# A nanobody against an L,D-TPase catalytic domain

The surface that this nanobody covers on its target, an L,D-TPase catalytic domain-containing protein, includes a helix and a strand near the end of the chain. Charged and polar side chains lie alongside a hydrophobic patch. All structures and binding outcomes described here come from computation, not measurement.

Target sequence: MGSGATPRGVHVVRARFGAGLPPGAVLLGRKFSGEVFDAELGARFPERDWVLSRILWLGGMEPGRNLGGDVDSFRRFIYIHGTPDYEPMGTPASHGCIRMRNDAVIRLFDQVSVGTRVTITD

Starting nanobody: EVQLVESGGGLVQPGRSLTLSCAASGFSVSTYYMGWYRQAPGKQRELVAAIYGVVIVTADSVKGRFTISRDNAKNSIYLQMNSLRPEDTALYYCAAFDVRKNGRTYWGQGTQVTVSS

Modelled complex:
């Protein structure tokens, strides 16, 4: 959907970024910025949408739901990624990404490879 | 105290189904990274399926056949195992990962699944 909502349904991991980085590593453009998130950094930029630790870039597997056209999760850059620990977990980002605690996304990242099936539920 | 108790294992014929249950206490399954793992004799423990928030991961070896689910009211997770094959024979473990700082991991004692003709 062009609404920016988090796409539901069956996906696969199409790409992975952030291997080996410390928990809380700040990612910009899918690359390590050189900074590790802490409360002081968060307080300086309270409006910034933080992408931390790892990125799992998802591709949809369900035509018309999350694959193809303006609903295509991969073309929408739908990620699973880390977020500051004080953020509510499972909250959709404004562009439909899935936020996880840093330790959770690191664990998930270590258990998947490109092609692993990931399902986003309601 | 955190406890995980698996049940539902047994001996079944190939092609049949089983449902494994894991009853949790001492924490809420809705807030932990929960998973089913299995270990066959002589092999490393491997992920079967995991659930955290709205995210479900399923291992390639069981995709399309096994489904993890969560019931918050019963504080339990389940593994529906369909179209069972002899290679699914293993000790199946429920695991819970505290994903706050510290990374504490909890394991159940396991339930045996044996698939043979």
């Amino acid at each position: 959907m062009g609404s920016g909502a988090t796409p539901r349904g069956v996906h696969v991991v199409r790409a992975r970024f952030g291997a080996g980085l410390p928990p809380g590593a700040v990612l910009l453009g899918r690359k390590f910025s050189g900074e590790v998130f802490d409360a002081e950094l968060g307080a300086r930029f309270p409006e910034r949408d933080w992408v931390l630790s790892r990125i799992l870039w998802l591709g949809g597997m369900e035509p018309g739901r999350n694959l193809g056209g303006d609903v295509d999760s991969f073309r929408r850059f739908i990620y699973i990624h880390g977020t500051p620990d004080y953020e509510p977990m499972g909250t959709p980002a404004s562009h439909g990404c899935i936020r996880m605690r840093n330790d959770a996304v690191i664990r998930l990242f270590d258990q998947v490879s490109v092609g692993t099936r990931v399902t986003i539920t309601d | 105290e955190v406890q995980l108790v698996e049940s539902g294992g047994g001996l079944v014929q190939p092609g049949r189904s089983l449902t494994l249950s894991c009853a949790a206490s001492g924490f809420s399954v809705s807030t932990y990274y929960m998973g089913w793992y299995r270990q066959a004799p002589g092999k490393q423990r491997e992920l079967v399926a995991a659930i955290y928030g709205v995210v479900i991961v399923t291992a390639d070896s069981v995709k399309g056949r096994f489904t993890i689910s969560r019931d918050n009211a019963k504080n339990s997770i389940y593994l529906q195992m369909n179209s069972l094959r002899p290679e699914d024979t293993a000790l199946y473990y429920c695991a819970a990962f505290d994903v706050r700082k510290n990374g504490r991991t909890y394991w159940g004692q396991g339930t045996q699944v044996t698939v043979s003709s």

Numbering runs sequentially along each chain, without an antibody scheme. The binder's CDR2 pairs with target strand residues R117 and T119, while CDR1, CDR3 and the framework meet the target helix from D103 to Q111. Every mutation is in the binder and is made on the best design so far, the incumbent.

## Trial 1: T58I

T58I changes a CDR2 threonine whose backbone hydrogen-bonds to that of target R117. The mutation is predicted to impair binding. Isoleucine only grazes target T116 and R117, and the bond is lost. A hydrophobic side chain may suit this polar spot poorly.

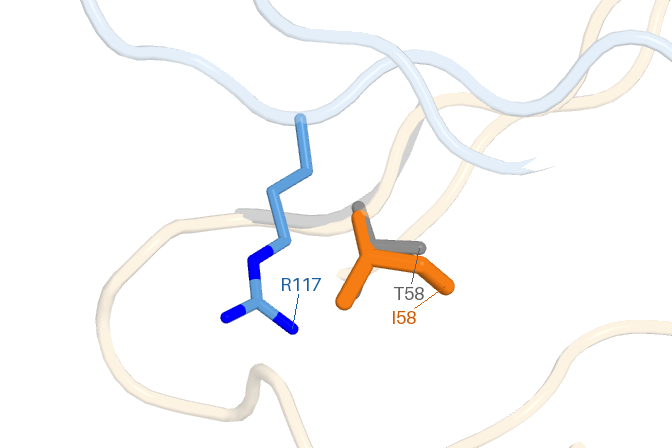
T58I beside target R117, with the old side chain gray, the new one orange and the target blue. Here and below, any dashes link polar atoms that lie close in one sampled model; the text counts only contacts that most of the models share.

## Trial 2: Y52W and T105H

Y52W enlarges a CDR2 ring resting on target M100 and A104, and T105H replaces a CDR3 hydrogen-bond partner of target R107. Predicted affinity is far lower. No reliable pose emerges, so neither mutation can be singled out.

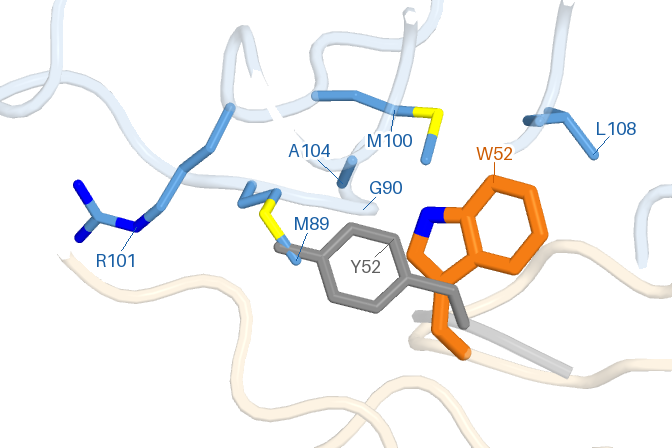
Y52W near target M89, M100, A104 and L108.

## Trial 3: V57K and N102F

V57K replaces a CDR2 valine lying against target L108 and V112, and N102F a CDR3 asparagine that brushes target D103. The variant is a much poorer predicted binder, and its placement is uncertain. Burying a charge among hydrophobic residues is one plausible cause.

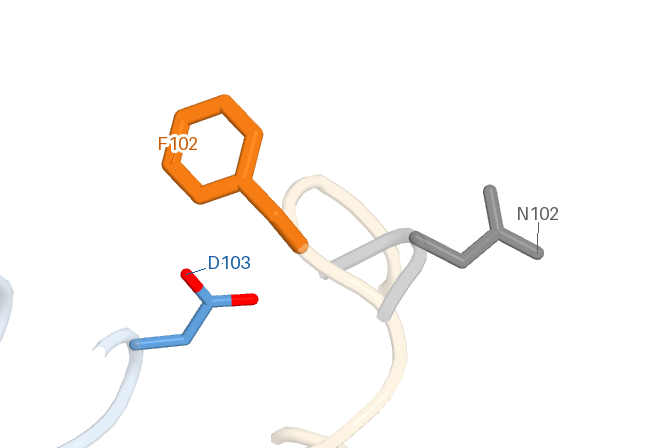
N102F near target D103, with the variant laid onto the earlier design's pose.

## Trial 4: Y52P and N102R

Y52P removes the ring from target M100 and A104, while N102R lengthens the side chain near target D103. The pair is predicted to bind worse. The arginine makes a salt bridge to target D103, but proline touches only target M100, and the backbone bond to target R117 disappears. The CDR2 losses probably outweigh the new ion pair.

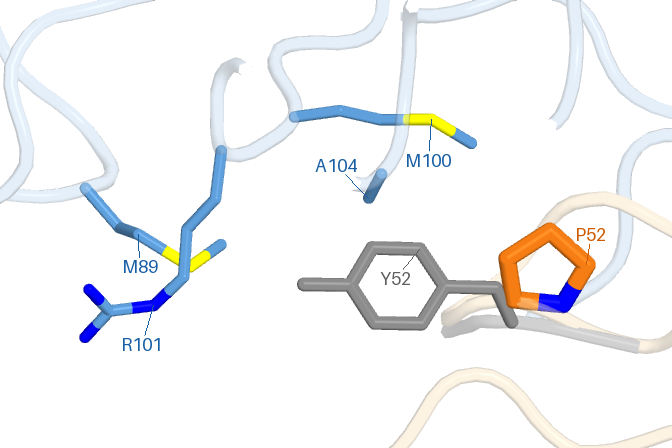
Y52P beside target M89, M100, R101 and A104.

## Trial 5: T105W

T105W alone replaces the threonine that hydrogen-bonds to target R107. It is predicted to impair binding severely. No dependable structure shows why, but there may be too little room here for a ring, which would also fit trial 2.

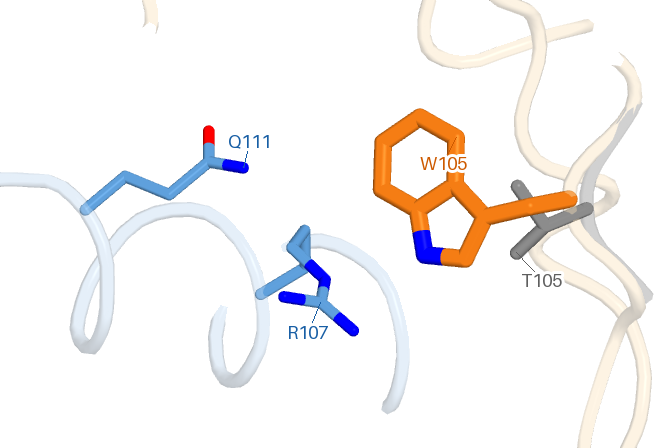
T105W near target R107 and Q111.

## Trial 6: V55I

V55I adds one carbon to a CDR2 valine touching target I80. The result is inferior by the score. Isoleucine also reaches target I98 and M100, while binder V99 loses target D103. These contacts do not clearly explain the decline.

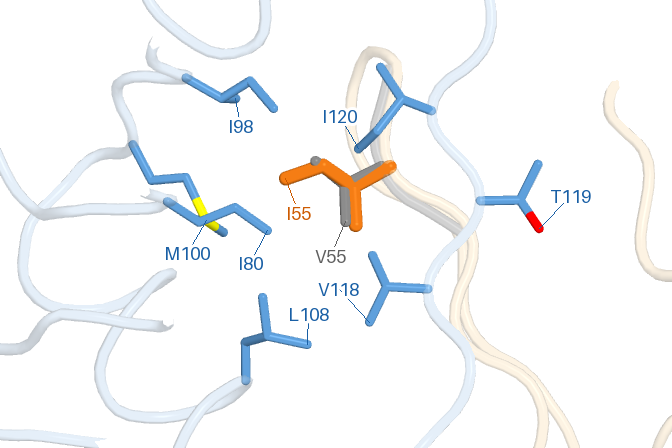
V55I among target I80, I98, M100 and L108.

## Trial 7: K101H

K101H exchanges a CDR3 lysine that scarcely meets target D103. Predicted affinity is essentially unchanged, and the starting design remains the incumbent. Histidine makes the same glancing contact, suggesting that this position contributes little.

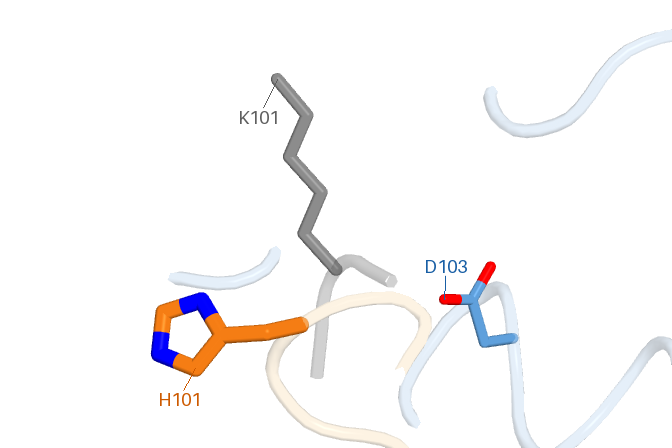
K101H near target D103.

## Trial 8: T58D and G103R

T58D alters the backbone partner of target R117, and G103R replaces a CDR3 glycine with no lasting target contact. Together they are predicted to improve binding, and both enter the incumbent.

Binder R103 lies against target D103 and forms a salt bridge with it, while binder R100 gains contact with target R101. The aspartate loses the backbone bond, as isoleucine did, although its charge may better suit target R117. The salt bridge is a likely contributor, but neither mutation is tested alone.

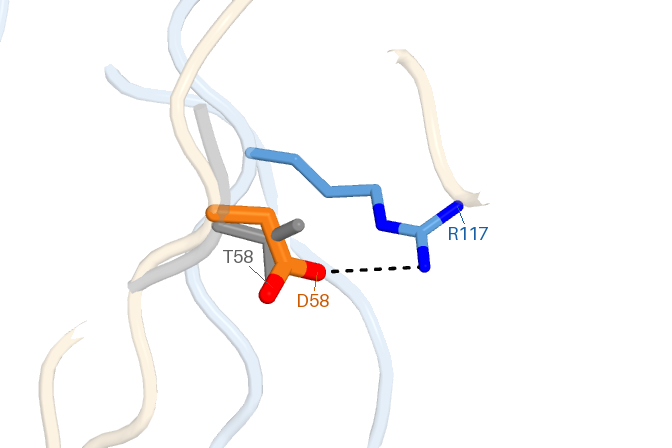
T58D beside target R117.

## Trial 9: Y33V and R103Y

Y33V shrinks a CDR1 tyrosine that covers target A104, R107 and L108 and hydrogen-bonds to target Q111. R103Y replaces the arginine paired with target D103. The variant is predicted to bind far worse. Valine retains only target A104, and the new tyrosine trades the salt bridge for hydrogen bonds to target D103 and R107. Uncovering the helix and losing the ion pair may both matter.

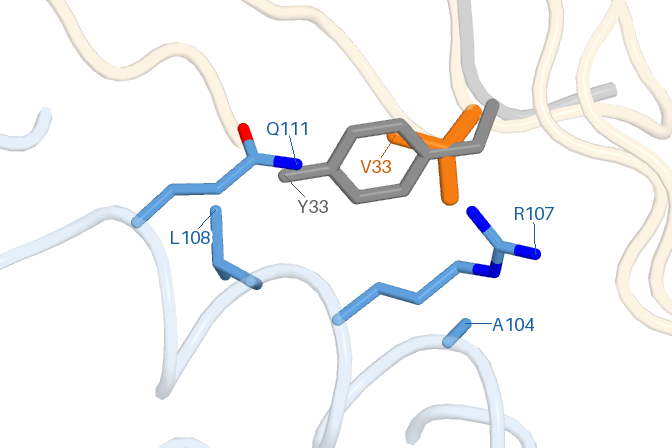
Y33V facing target A104, R107, L108 and Q111.

## Trial 10: V54I and F97K

V54I extends a CDR2 valine that touches target T121 and bonds to it through the backbone. F97K replaces a CDR3 ring resting on target R107. Predicted affinity is much lower, with no trustworthy pose. Repulsion between the lysine and target R107 is a possible cause.

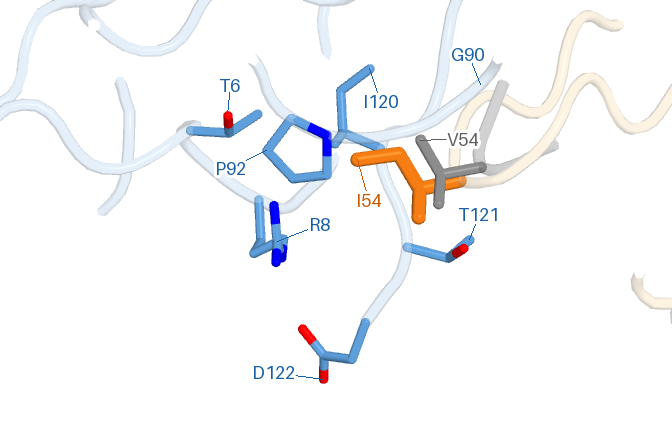
V54I near target R8, I120, T121 and D122.

## Trial 11: F97W

F97W enlarges the ring against target R107. This design is a poorer predicted binder. Tryptophan spreads onto target D103 and A104, while binder V99 and R103 lose their packing against target D103. The indole may be crowding its neighbours.

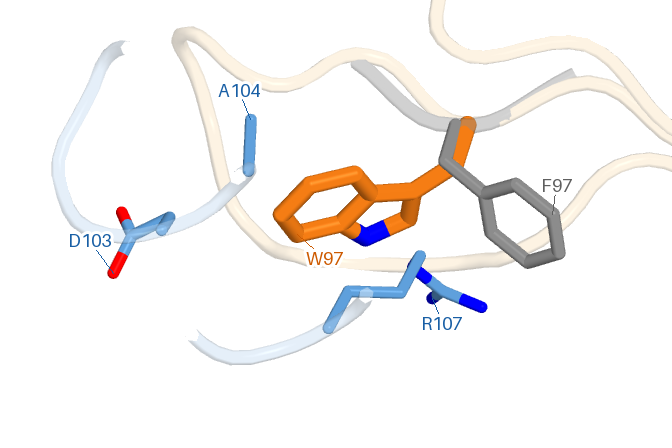
F97W beside target D103, A104 and R107.

## Trial 12: G53D and V54I

In CDR2, G53D replaces a glycine lacking steady contact, and V54I extends the valine at target T121. The combination is superior by the score and becomes the incumbent.

Isoleucine keeps the backbone bonds and now nestles against target I98 and I120. The aspartate only skims target G90 and T121, and binder D60 gains a hydrogen bond to target T116. Better hydrophobic filling is a reasonable explanation, though G53D may share the credit. The result also points to F97K as the liability in trial 10.

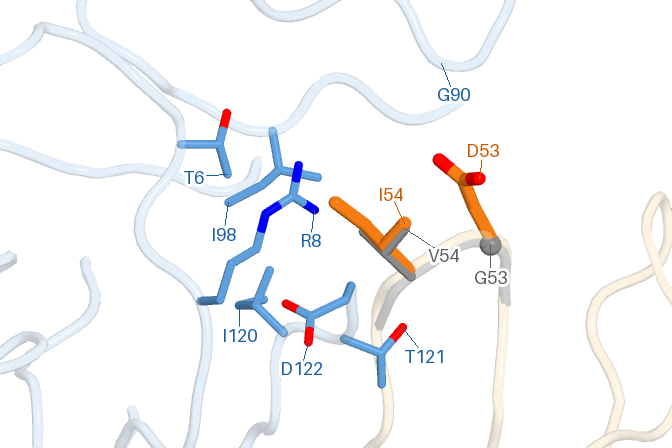
V54I and G53D near target G90, I98, I120 and T121.

## Trial 13: I54V and R103T

I54V shortens the side chain touching target I98 and I120, and R103T replaces the salt-bridge partner of target D103. The variant is predicted to bind worse. Valine returns to target T121, and threonine finds no stable contact. Either loss could account for the decline.

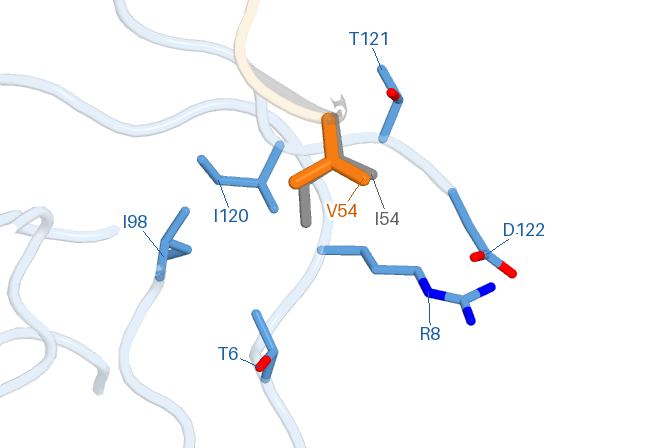
I54V beside target I98, I120 and T121.

## Trial 14: V57F and V99N

V57F enlarges the valine on target L108 and V112, while V99N replaces a CDR3 valine on target D103 and A104. The design is about level by the score, so the incumbent stays. Phenylalanine adds target Q111 and V118, whereas asparagine gives up target A104. The effects may cancel, or both may be small.

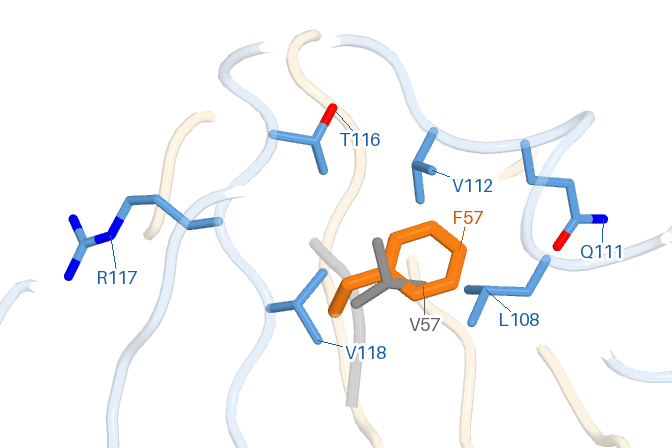
V57F among target L108, Q111, V112 and V118.

## Trial 15: Y52R and V99L

Y52R replaces the ring on target M100 and A104, and V99L lengthens the valine on target D103 and A104. The pair is far inferior by the score and cannot be placed with confidence. Arginine may be ill suited to a nonpolar site near target R101.

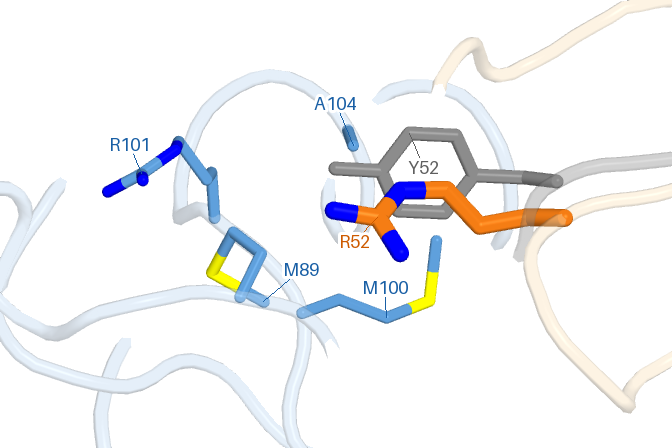
Y52R near target M89, M100, R101 and A104.

## Trial 16: F97M and V99I

F97M swaps the ring on target R107 for a flexible chain, and V99I enlarges the valine on target D103 and A104. Predicted affinity is lower. Those contacts persist and isoleucine adds target R101, but binder R100 loses that residue and binder D60 loses its bond to target T116. A flat ring may suit target R107 better, though the pair leaves this open.

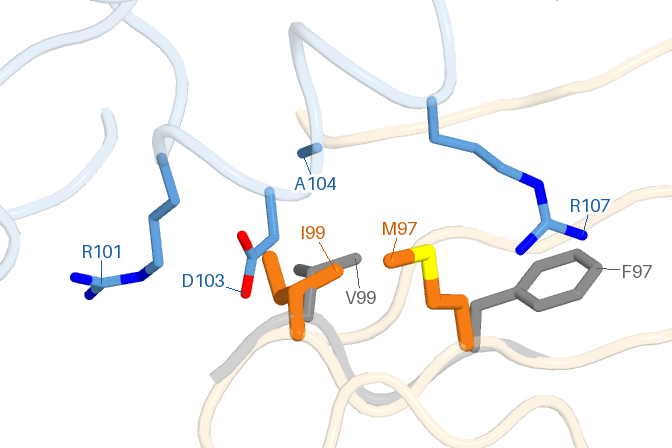
V99I and F97M beside target R101, D103, A104 and R107.

## Trial 17: F97Y

F97Y adds a hydroxyl to the ring against target R107. The mutation is predicted to improve binding and is kept. Tyrosine touches target D103 as well as R107, and binder T105 regains its hydrogen bond to the latter. Binder Y33 gains packing against target Q111, while binder D60 and V99 lose their contacts with target T116 and D103, respectively. A polar tip probably suits this charged stretch without the bulk of tryptophan.

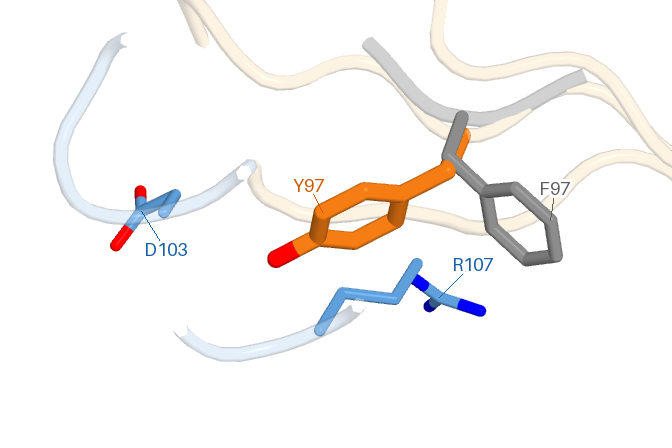
F97Y beside target D103 and R107.

## What this target wants from a binder

The best design carries G53D, V54I, T58D, F97Y and G103R. It is a far better predicted binder than the start, with a confidently modelled interface.

Final nanobody: EVQLVESGGGLVQPGRSLTLSCAASGFSVSTYYMGWYRQAPGKQRELVAAIYDIVIVDADSVKGRFTISRDNAKNSIYLQMNSLRPEDTALYYCAAYDVRKNRRTYWGQGTQVTVSS

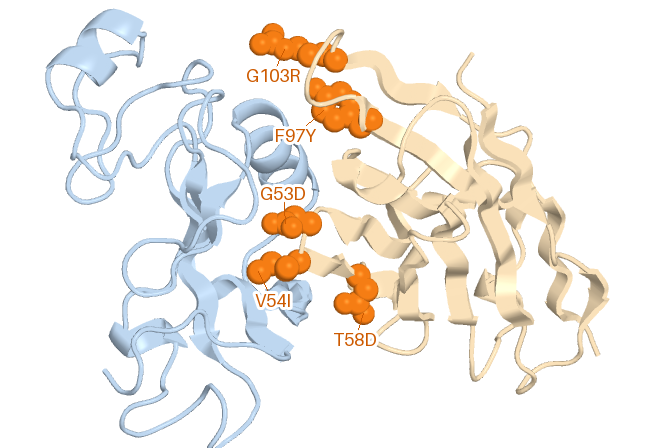
The final complex, with the target pale blue, the binder pale orange and side chains that differ from the start as orange spheres.

In CDR2, the predictions favor backbone pairing of binder I54 and I56 with target T121 and T119, supported by hydrophobic side chains. Binder I54 meets target I98 and I120, a small valine at 55 meets target I80, and a nonpolar residue at 57 covers target L108 and V112.

Over the helix, they favor tyrosines at binder positions 33, 52 and 97, a compact hydrogen-bonding residue at 105, and an arginine at 103 opposite target D103. Binder Y33 and Y37 supply hydrogen bonds to target Q111.

The predictions disfavor positive charge at binder positions 52, 57 and 97, loss of the rings at 33 and 52, tryptophan at 97 or 105, and isoleucine at 55 or 58. The preferences at 33, 52, 54, 57 and 103, and the case against lysine at 97, rest on paired mutations and are less certain. Touching more of the target does not by itself raise predicted affinity.